The target is a lysozyme inhibitor from Defluviicoccus vanus: MLPQGVCQMDATSFSPISPLGRWITAGVAGAVLMALLSVQPAPAATTELPKASAWNGKYPFDQKPGFYANAALKQATTALIGATRYKEVMLGWSVAAPIVTDGDALLAWGCKPHDCGDNHQSTLIDAGKVAICILQGGTATWYAEGLAKPVSSRITGDGSTACQFETVSQARQSLAAARR

The starting design is a 76-residue minibinder: MSRAEKKQSLYDSLDEFEANAHKIPDYYKDIFEEFKSLIKELRSSSGSSDDEVDKLIEKLSKIQKDLYVILGLKIN

Computed backbone of the complex, before any changes:
């Protein structure tokens, strides 16, 4: 006595189920299957960070798609600083200098319109890893893969260059100091 | 520090930005046009109150800094 599927449970199978169940079940199952098939994964193209060779000398916001809109970079920055800060800082601080490179590494800098001295960020992509320095509210903070939590420094005096770097080497040195 | 010195700094920056205008990407052209328009307003401000002139200078100084960043000319 193993009424698996139970649909053959006796007299109740006469009327209530037949017209509704056969049509709805078949249509729903078919639609779901087709939707899943139409969402075939294409992993290769969307998993790469921006390349230094493609961005050297370019502005992050003068290209379509923009530098920070790259799917791998958006994912990495969101993991480091959260979605709210990604929108506010990476996308919203839209005054930018050209991207600089050192080999395969790149450095992008941007600041809040009309407030660049107090609100700016550098994004370093180096050895396939993303690190971000954000100056905001008098505090410079490094967010990076391999840091259990962000490393903050209080800025005394003029902080207008605290997270602004002219070269990849300067950004590397600042990040290395934060890791110690 | 003086209003006259701030004005002169802005006028000097306009000359520098115009000399580099070919480097300004399309994404930032409107910021440069706004700077030029507000400089024109500042040059024509002889009938304006001191407070209005000072607010205009403050706004221009903020855009001036943005344009220096965009052009990669000066960072302090």
């Amino acid at each position: 006595m193993l009424p698996q599927g139970v649909c053959q449970m006796d007299a109740t199978s006469f009327s209530p189920i037949s017209p509704l169940g056969r049509w709805i079940t078949a249509g729903v199952a078919g639609a779901v299957l087709m939707a899943l098939l139409s969402v075939q994964p294409a992993p290769a193209a969307t998993t790469e960070l921006p390349k230094a060779s493609a961005w050297n000398g370019k502005y992050p916001f003068d290209q379509k798609p923009g530098f920070y809109a790259n799917a791998a970079l958006k994912q990495a920055t969101t993991a480091l600083i959260g979605a709210t800060r990604y929108k506010e800082v990476m996308l919203g601080w839209s005054v930018a200098a050209p991207i600089v490179t050192d080999g395969d590494a790149l450095l992008a800098w941007g600041c809040k319109p009309h407030d660049c001295g107090d609100n700016h960020q550098s994004t370093l992509i180096d050895a396939g890893k993303v690190a971000i320095c954000i100056l905001q509210g008098g505090t410079a903070t490094w967010y990076a893969e391999g840091l259990a939590k962000p490393v903050s420094s209080r800025i005394t005096g003029d902080g207008s260059t605290a997270c602004q770097f002219e070269t990849v080497s300067q950004a590397r040195q600042s990040l290395a100091a934060a890791r110690r | 520090m003086s209003r006259a010195e701030k004005k002169q700094s802005l006028y000097d920056s306009l000359d520098e930005f115009e000399a580099n205008a070919h480097k300004i990407p399309d994404y930032y052209k409107d910021i440069f046009e706004e700077f030029k328009s507000l400089i024109k307003e500042l040059r024509s401000s002889s009938g304006s109150s001191d407070d209005e002139v000072d607010k205009l200078i403050e706004k221009l100084s903020k855009i001036q800094k943005d344009l220096y960043v965009i052009l990669g000319l000066k960072i302090n």

The site is mostly loops, taking in the target's Y59, F61, D62, S94 to P98, K112 to G117 and Q164, along with W109 on a strand. The binder meets it with the loop after helix 1 (P25, Y27, Y28) and one face of helix 3 (K62, I63, D66, V69, I70). All structures and binding effects here come from computer modelling, not measurement. Every mutation is in the binder, and each variant is compared with the parent sequence, the best design up to that point.

Q: Does predicted binding rise after V69E?

A: No, it falls sharply, and no reliable complex emerges. V69, on helix 3, nestles against the target's V95, A96, W109, C111 and C116. Glutamate brings a negative charge to this largely nonpolar patch, probably giving up water with no partner to compensate.

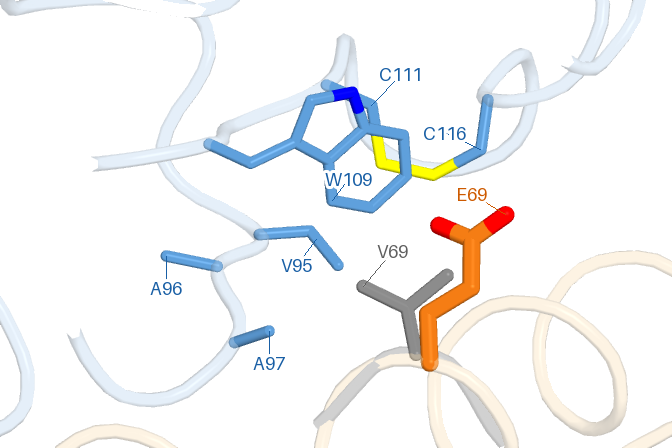
V69E overlaid on the parent's pose near target V95, A96 and W109, with the old side chain gray, the new one orange and the target's residues blue. Throughout, dashed lines are the polar contacts of just the one model drawn; the description keeps to bonds found in a majority of the models.

Q: If we built a variant with Y27L, Y28D, I70V and L71F, would it outbind the parent sequence?

A: Probably not; it is predicted to fall far short, with no dependable placement. In the parent's loop, Y27 rests on the target's F61 and D62, while Y28 lies against target Y59, S94 and V95 and hydrogen-bonds to the backbone of S94 and A96. Aspartate could hardly cover that surface. On helix 3, I70 and, marginally, L71 also meet target Y59, so the blame cannot be assigned.

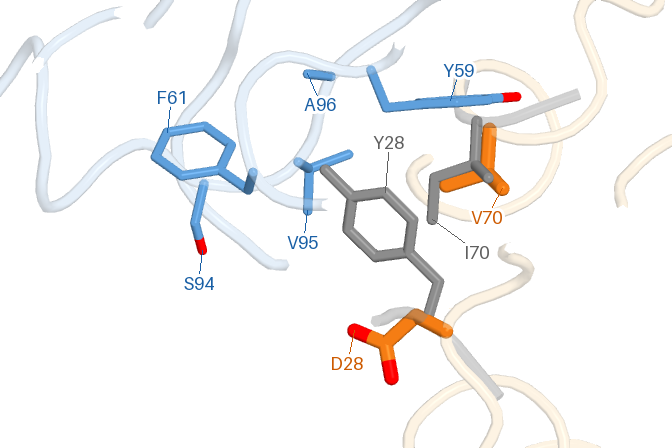
Y28D and I70V overlaid on the parent's pose, beside target Y59, S94 and V95.

Q: In short, what is the expected effect of K23T, P25I, D66N and N76Q?

A: They are expected to diminish binding greatly, leaving the pose uncertain. D66, on helix 3, hydrogen-bonds to both the backbone and the side chain of target H114, and neutral asparagine may do this less well. Yet the loop also loses the rigid P25, which sits on target Y59 and D62. K23 on helix 1 only grazes the target, and the terminal N76 makes no lasting contact.

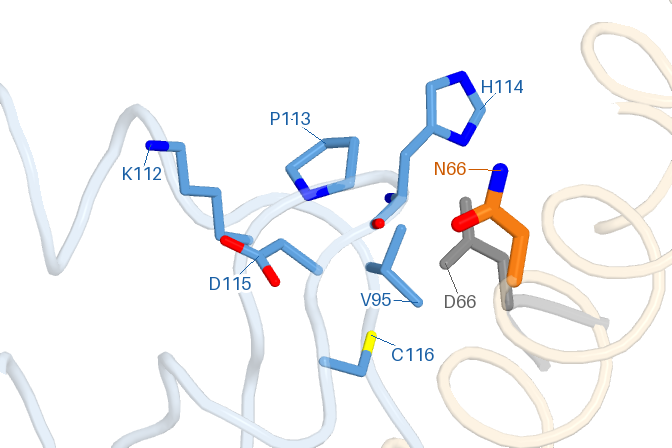
D66N overlaid on the parent's pose, beside target V95, P113 and H114.

Q: True or false: Y27F, D66E, I70L and I75V together would favor binding.

A: False; the prediction strongly disfavors them. F27 loses tyrosine's contacts with target F61 and D62. E66 still bonds to the backbone of target H114 but not to its side chain, and L70 keeps its backbone hydrogen bond to target Y59 without packing against it. In the tail, V75 gives up a faint contact with target Q164. Even the unchanged Y28 loses target V95 and its bond to A96, suggesting that conservative swaps can unsettle the wider interface.

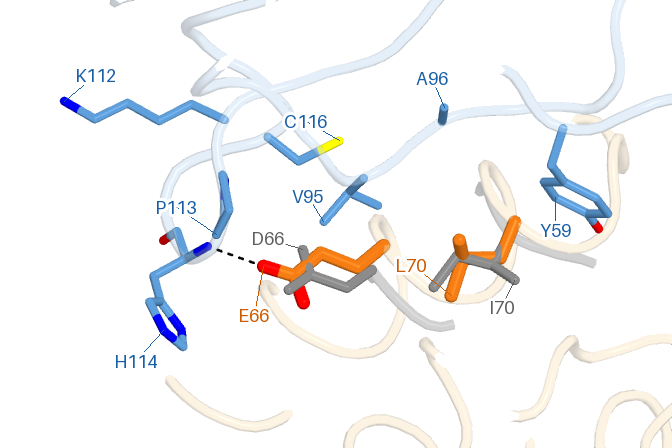
D66E and I70L beside target Y59, V95, P113 and H114.

Q: Does modelled binding rise after P25N, Y28F, I70L and N76Y?

A: No, it drops steeply, and the binder cannot be placed with confidence. Phenylalanine keeps the ring of Y28 but lacks its hydroxyl, the likely link to the target's backbone. P25 and I70, both packed against target Y59, change too, as does the terminal N76, so the hydroxyl is only one suspect.

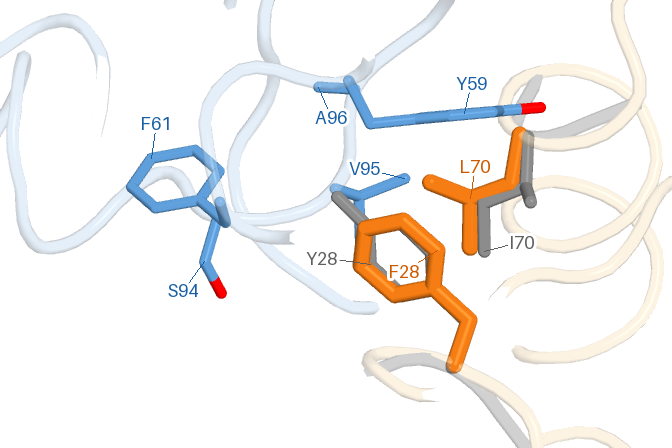
Y28F and I70L overlaid on the parent's pose, beside target Y59, S94 and A96.

Q: Would a Y27I variant beat the parent sequence at binding the target?

A: Most likely, yes; predicted binding improves. Isoleucine lies against target F61 and D62 as tyrosine did, although the backbone hydrogen bond to D62 disappears and the binder's P25 no longer touches D62. The contacts alone do not explain the gain. Perhaps a compact, branched side chain suits this loop better than a large ring. Y27I is carried forward into the parent sequence.

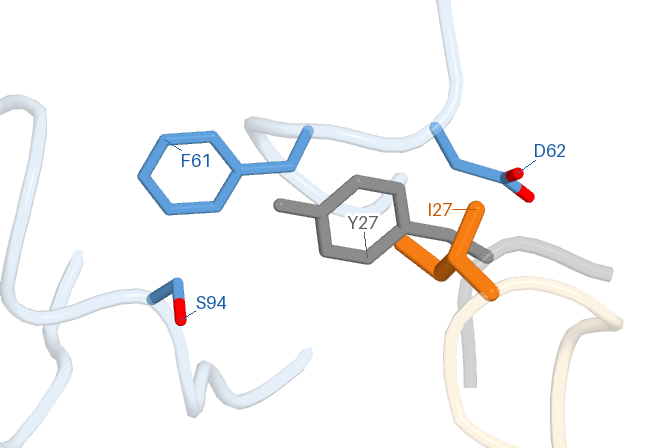
Y27I beside target F61, D62 and S94.

Q: Briefly, what should we expect from H22D, Y28N, V69P and I70A?

A: Much weaker predicted binding, without a trustworthy pose. Asparagine removes the ring at 28, alanine strips most of the side chain that meets target Y59 and V95, and proline at 69 probably distorts helix 3 where it faces target W109. Any of these might suffice. H22, on helix 1, has no regular contact to lose.

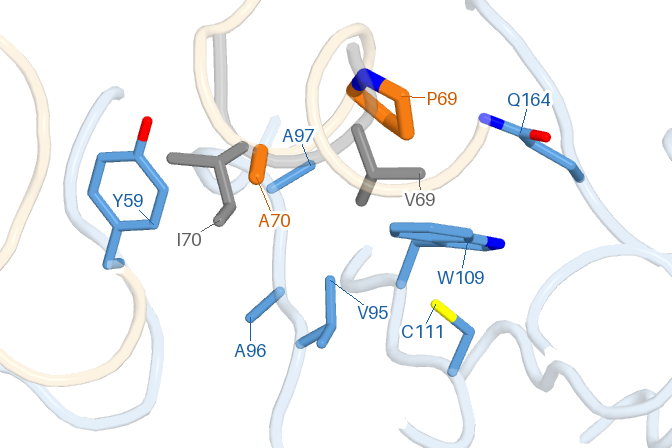
V69P and I70A beside target Y59, V95 and W109.

Q: True or false: Y28R, I31R, I70V and L71R would favor binding over the parent sequence.

A: False; modelled binding is far poorer and no convincing complex forms. I31 on helix 2 brushes target V95, L71 brushes target Y59, and Y28 and I70 pack against both. The arginines plausibly crowd this uncharged surface with positive charge, while valine shortens the side chain at 70.

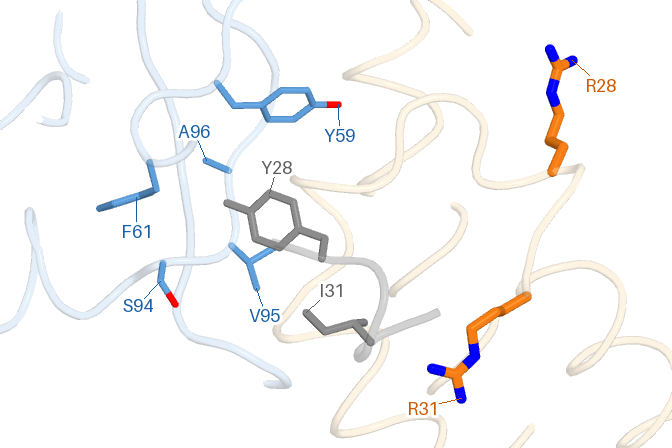
Y28R and I31R overlaid on the parent's pose, beside target Y59, S94 and V95.

Q: Does computed binding rise after P25K, Y28K, I63L and K74L?

A: No, it falls a long way, and the pose is unresolved. Flexible lysines replace two loop rings that rest on target Y59. I63L reshapes a helix 3 contact with target H114, and K74L removes the charge behind the tail's salt bridge to target E166. Each could contribute.

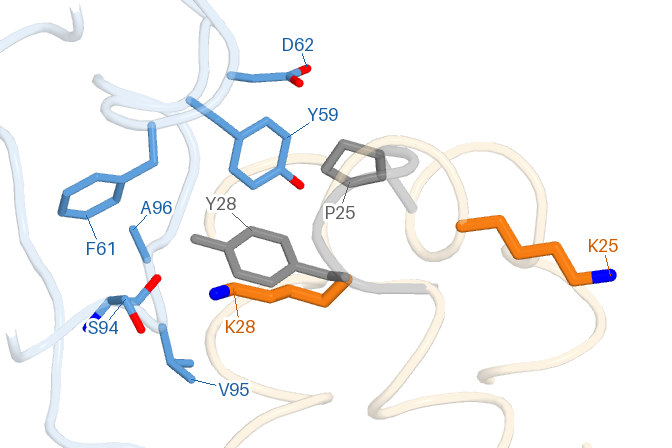
Y28K and P25K overlaid on the parent's pose, beside target Y59, D62 and V95.

Q: Suppose we built Y28H. Would it bind better than the parent sequence?

A: Probably not; it is predicted to fall well short, with no secure pose. This mutation isolates position 28. Histidine is aromatic and can hydrogen-bond, but it is shorter than tyrosine. It probably cannot both cover target Y59 and V95 and reach the backbone of S94 and A96.

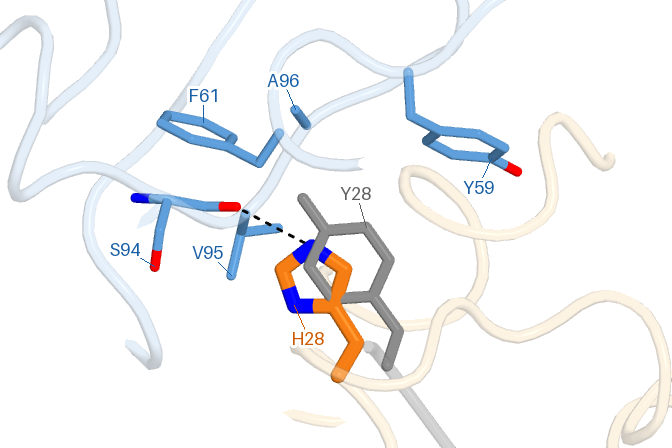
Y28H beside target Y59, S94, V95 and A96.

Q: How are P25E, Y28F, I31N and L71F expected to affect binding?

A: They are expected to weaken it severely, and the model settles on no clear arrangement. Position 28 again lacks its hydroxyl, glutamate replaces the proline on target Y59, and the light contacts at 31 and 71 change. This fits a need for tyrosine without isolating the hydroxyl's part.

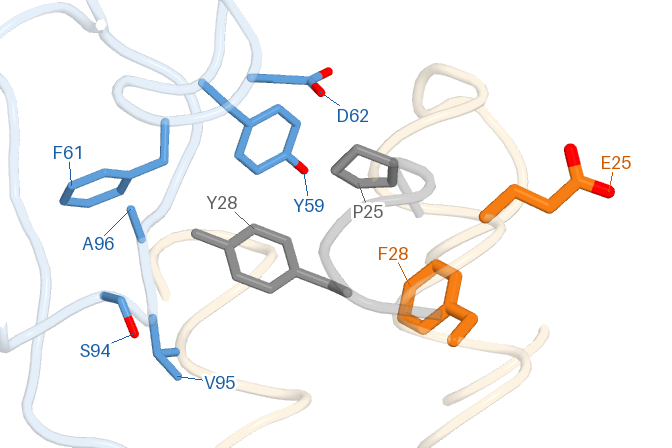
Y28F and P25E overlaid on the parent's pose, beside target Y59, D62 and S94.

Q: True or false: I27M, Y28R, E34K and D66N would favor binding.

A: False; they are predicted to disfavor it heavily, with no credible docking. The loop trades I27, on target F61 and D62, for a more flexible residue and loses Y28. Near target H114, D66 loses its charge and E34, on helix 2, has its charge reversed. Both sides of the interface may suffer at once.

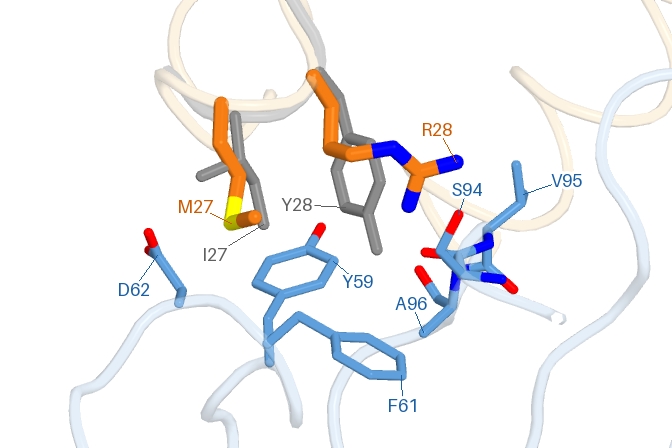
Y28R and I27M overlaid on the parent's pose, beside target Y59, F61 and D62.

Q: Does predicted binding rise after L14Y, K65L, V69N and G72K?

A: Yes, it rises. On helix 3, L65 packs against target C116, where lysine made no lasting contact. N69 gives up most of valine's nonpolar contacts but keeps target W109 and gains a hydrogen bond to target Q164. Since this neutral amide is accepted, the trouble with V69E may have been charge or length rather than polarity. Positions 14 (helix 1) and 72 (helix 3) stay clear of the target before and after. No single mutation can take the credit, and all four join the parent sequence.

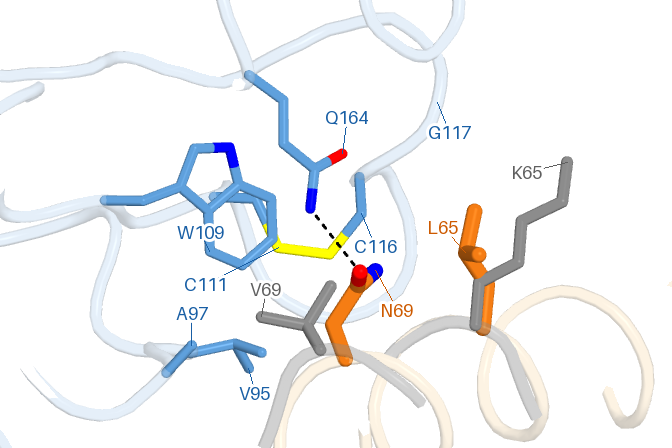
V69N and K65L beside target W109, C116 and Q164.

Q: If D66E were built, would it outbind the parent sequence?

A: Probably not; the prediction puts it far behind. Glutamate retains target V95, P113 and the bond to the H114 backbone, and even adds C116, but loses the bond to the H114 side chain. The binder's E34 also loses its hydrogen bond to H114, and I63 its packing there. With the charge unchanged, one extra methylene apparently upsets the arrangement around this histidine.

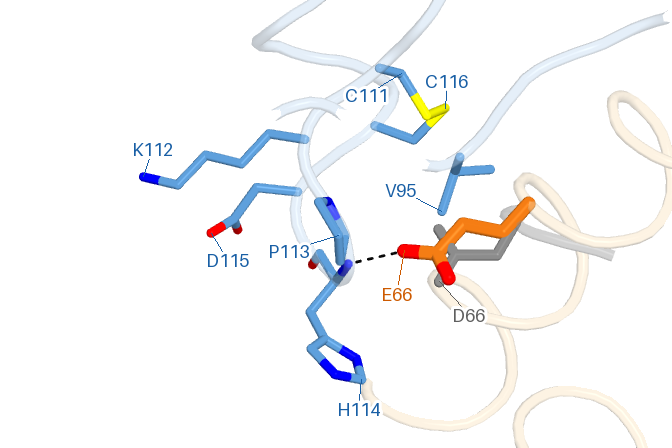
D66E beside target V95, P113, H114 and C116.

Q: What, in brief, is the expected effect of Y28Q, R43K, V53I and L65Y?

A: Binding is expected to diminish markedly. Q28 keeps a hydrogen bond to the backbone of target A96 but loses the bond to S94 and all of tyrosine's packing. Y65 stays on target C116 and adds bonds to Q164 and the S160 backbone. Elsewhere, P25 replaces I27 against target D62, and D66 leaves target P113. Positions 43 (helix 2) and 53 (helix 3) remain outside the interface. The new hydrogen bonds seemingly cannot make up for the lost packing.

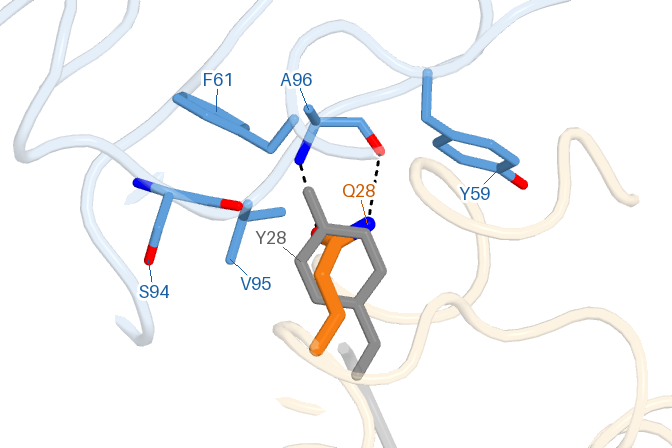
Y28Q beside target Y59, S94, V95 and A96.

Q: True or false: A21P, I27Y, Y28V and I31L would favor binding.

A: False; computed binding is much worse and the pose is in doubt. I27Y undoes an earlier gain, and valine at 28 offers neither tyrosine's reach nor its hydroxyl. Proline at 21, away from the target, may disturb helix 1, while I31L alters only a glancing contact with target V95.

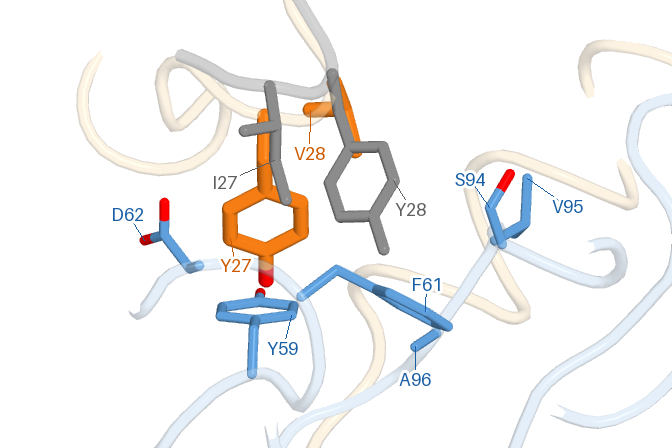
Y28V and I27Y overlaid on the parent's pose, beside target Y59, F61 and V95.

Q: Does modelled binding rise after P25G, E34R, K62R and L73W?

A: No, it falls steeply, with no reliable pose. Glycine removes the proline on target Y59 and probably loosens the loop. Arginines replace E34, which hydrogen-bonds to target H114, and the binder's K62, which packs against it. Tryptophan adds bulk in the tail, where L73 has no regular contact. These effects cannot be separated.

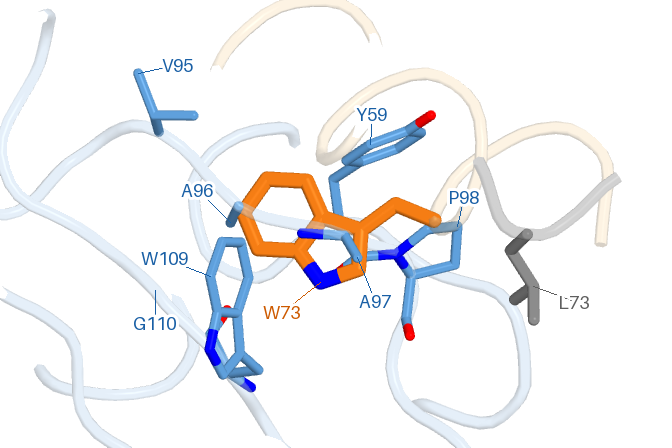
L73W overlaid on the parent's pose, near target A97, P98 and W109.

The best design overall carries L14Y, Y27I, K65L, V69N and G72K. It is predicted to bind far better than the start, with a confidently modelled interface: MSRAEKKQSLYDSYDEFEANAHKIPDIYKDIFEEFKSLIKELRSSSGSSDDEVDKLIEKLSKIQLDLYNILKLKIN

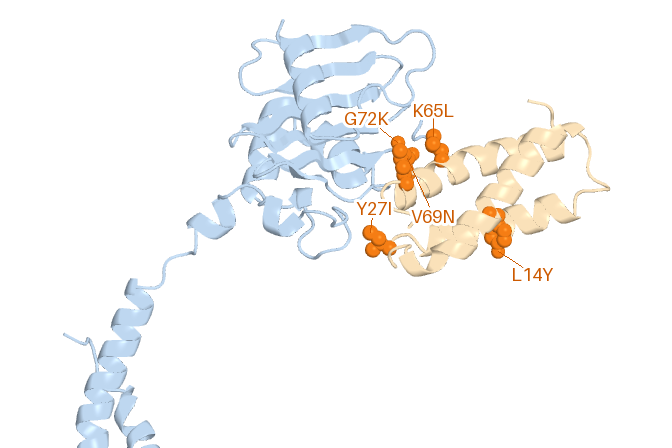
The final complex, with the target pale blue, the binder pale orange and the side chains that differ from the start as orange spheres.

What does this target want from a binder? The predictions favor tyrosine at 28, covering target Y59 and V95 while bonding to the backbone of S94 and A96. They favor aspartate at 66, bonded twice to target H114, with the binder's E34, K62 and I63 gathered around. Even the close substitutes Y28H and D66E are costly on their own.

At 27, isoleucine is preferred to tyrosine against target F61 and D62. Leucine at 65, on target C116, and asparagine at 69, between target W109 and Q164, are favored as part of a group. P25 and I70 seem worth keeping near target Y59 and V95, though neither is ever changed alone. The predictions argue against glutamate at 69, against lengthening the acid at 66, and against giving up the tyrosine at 28, even when hydrogen bonds are gained elsewhere.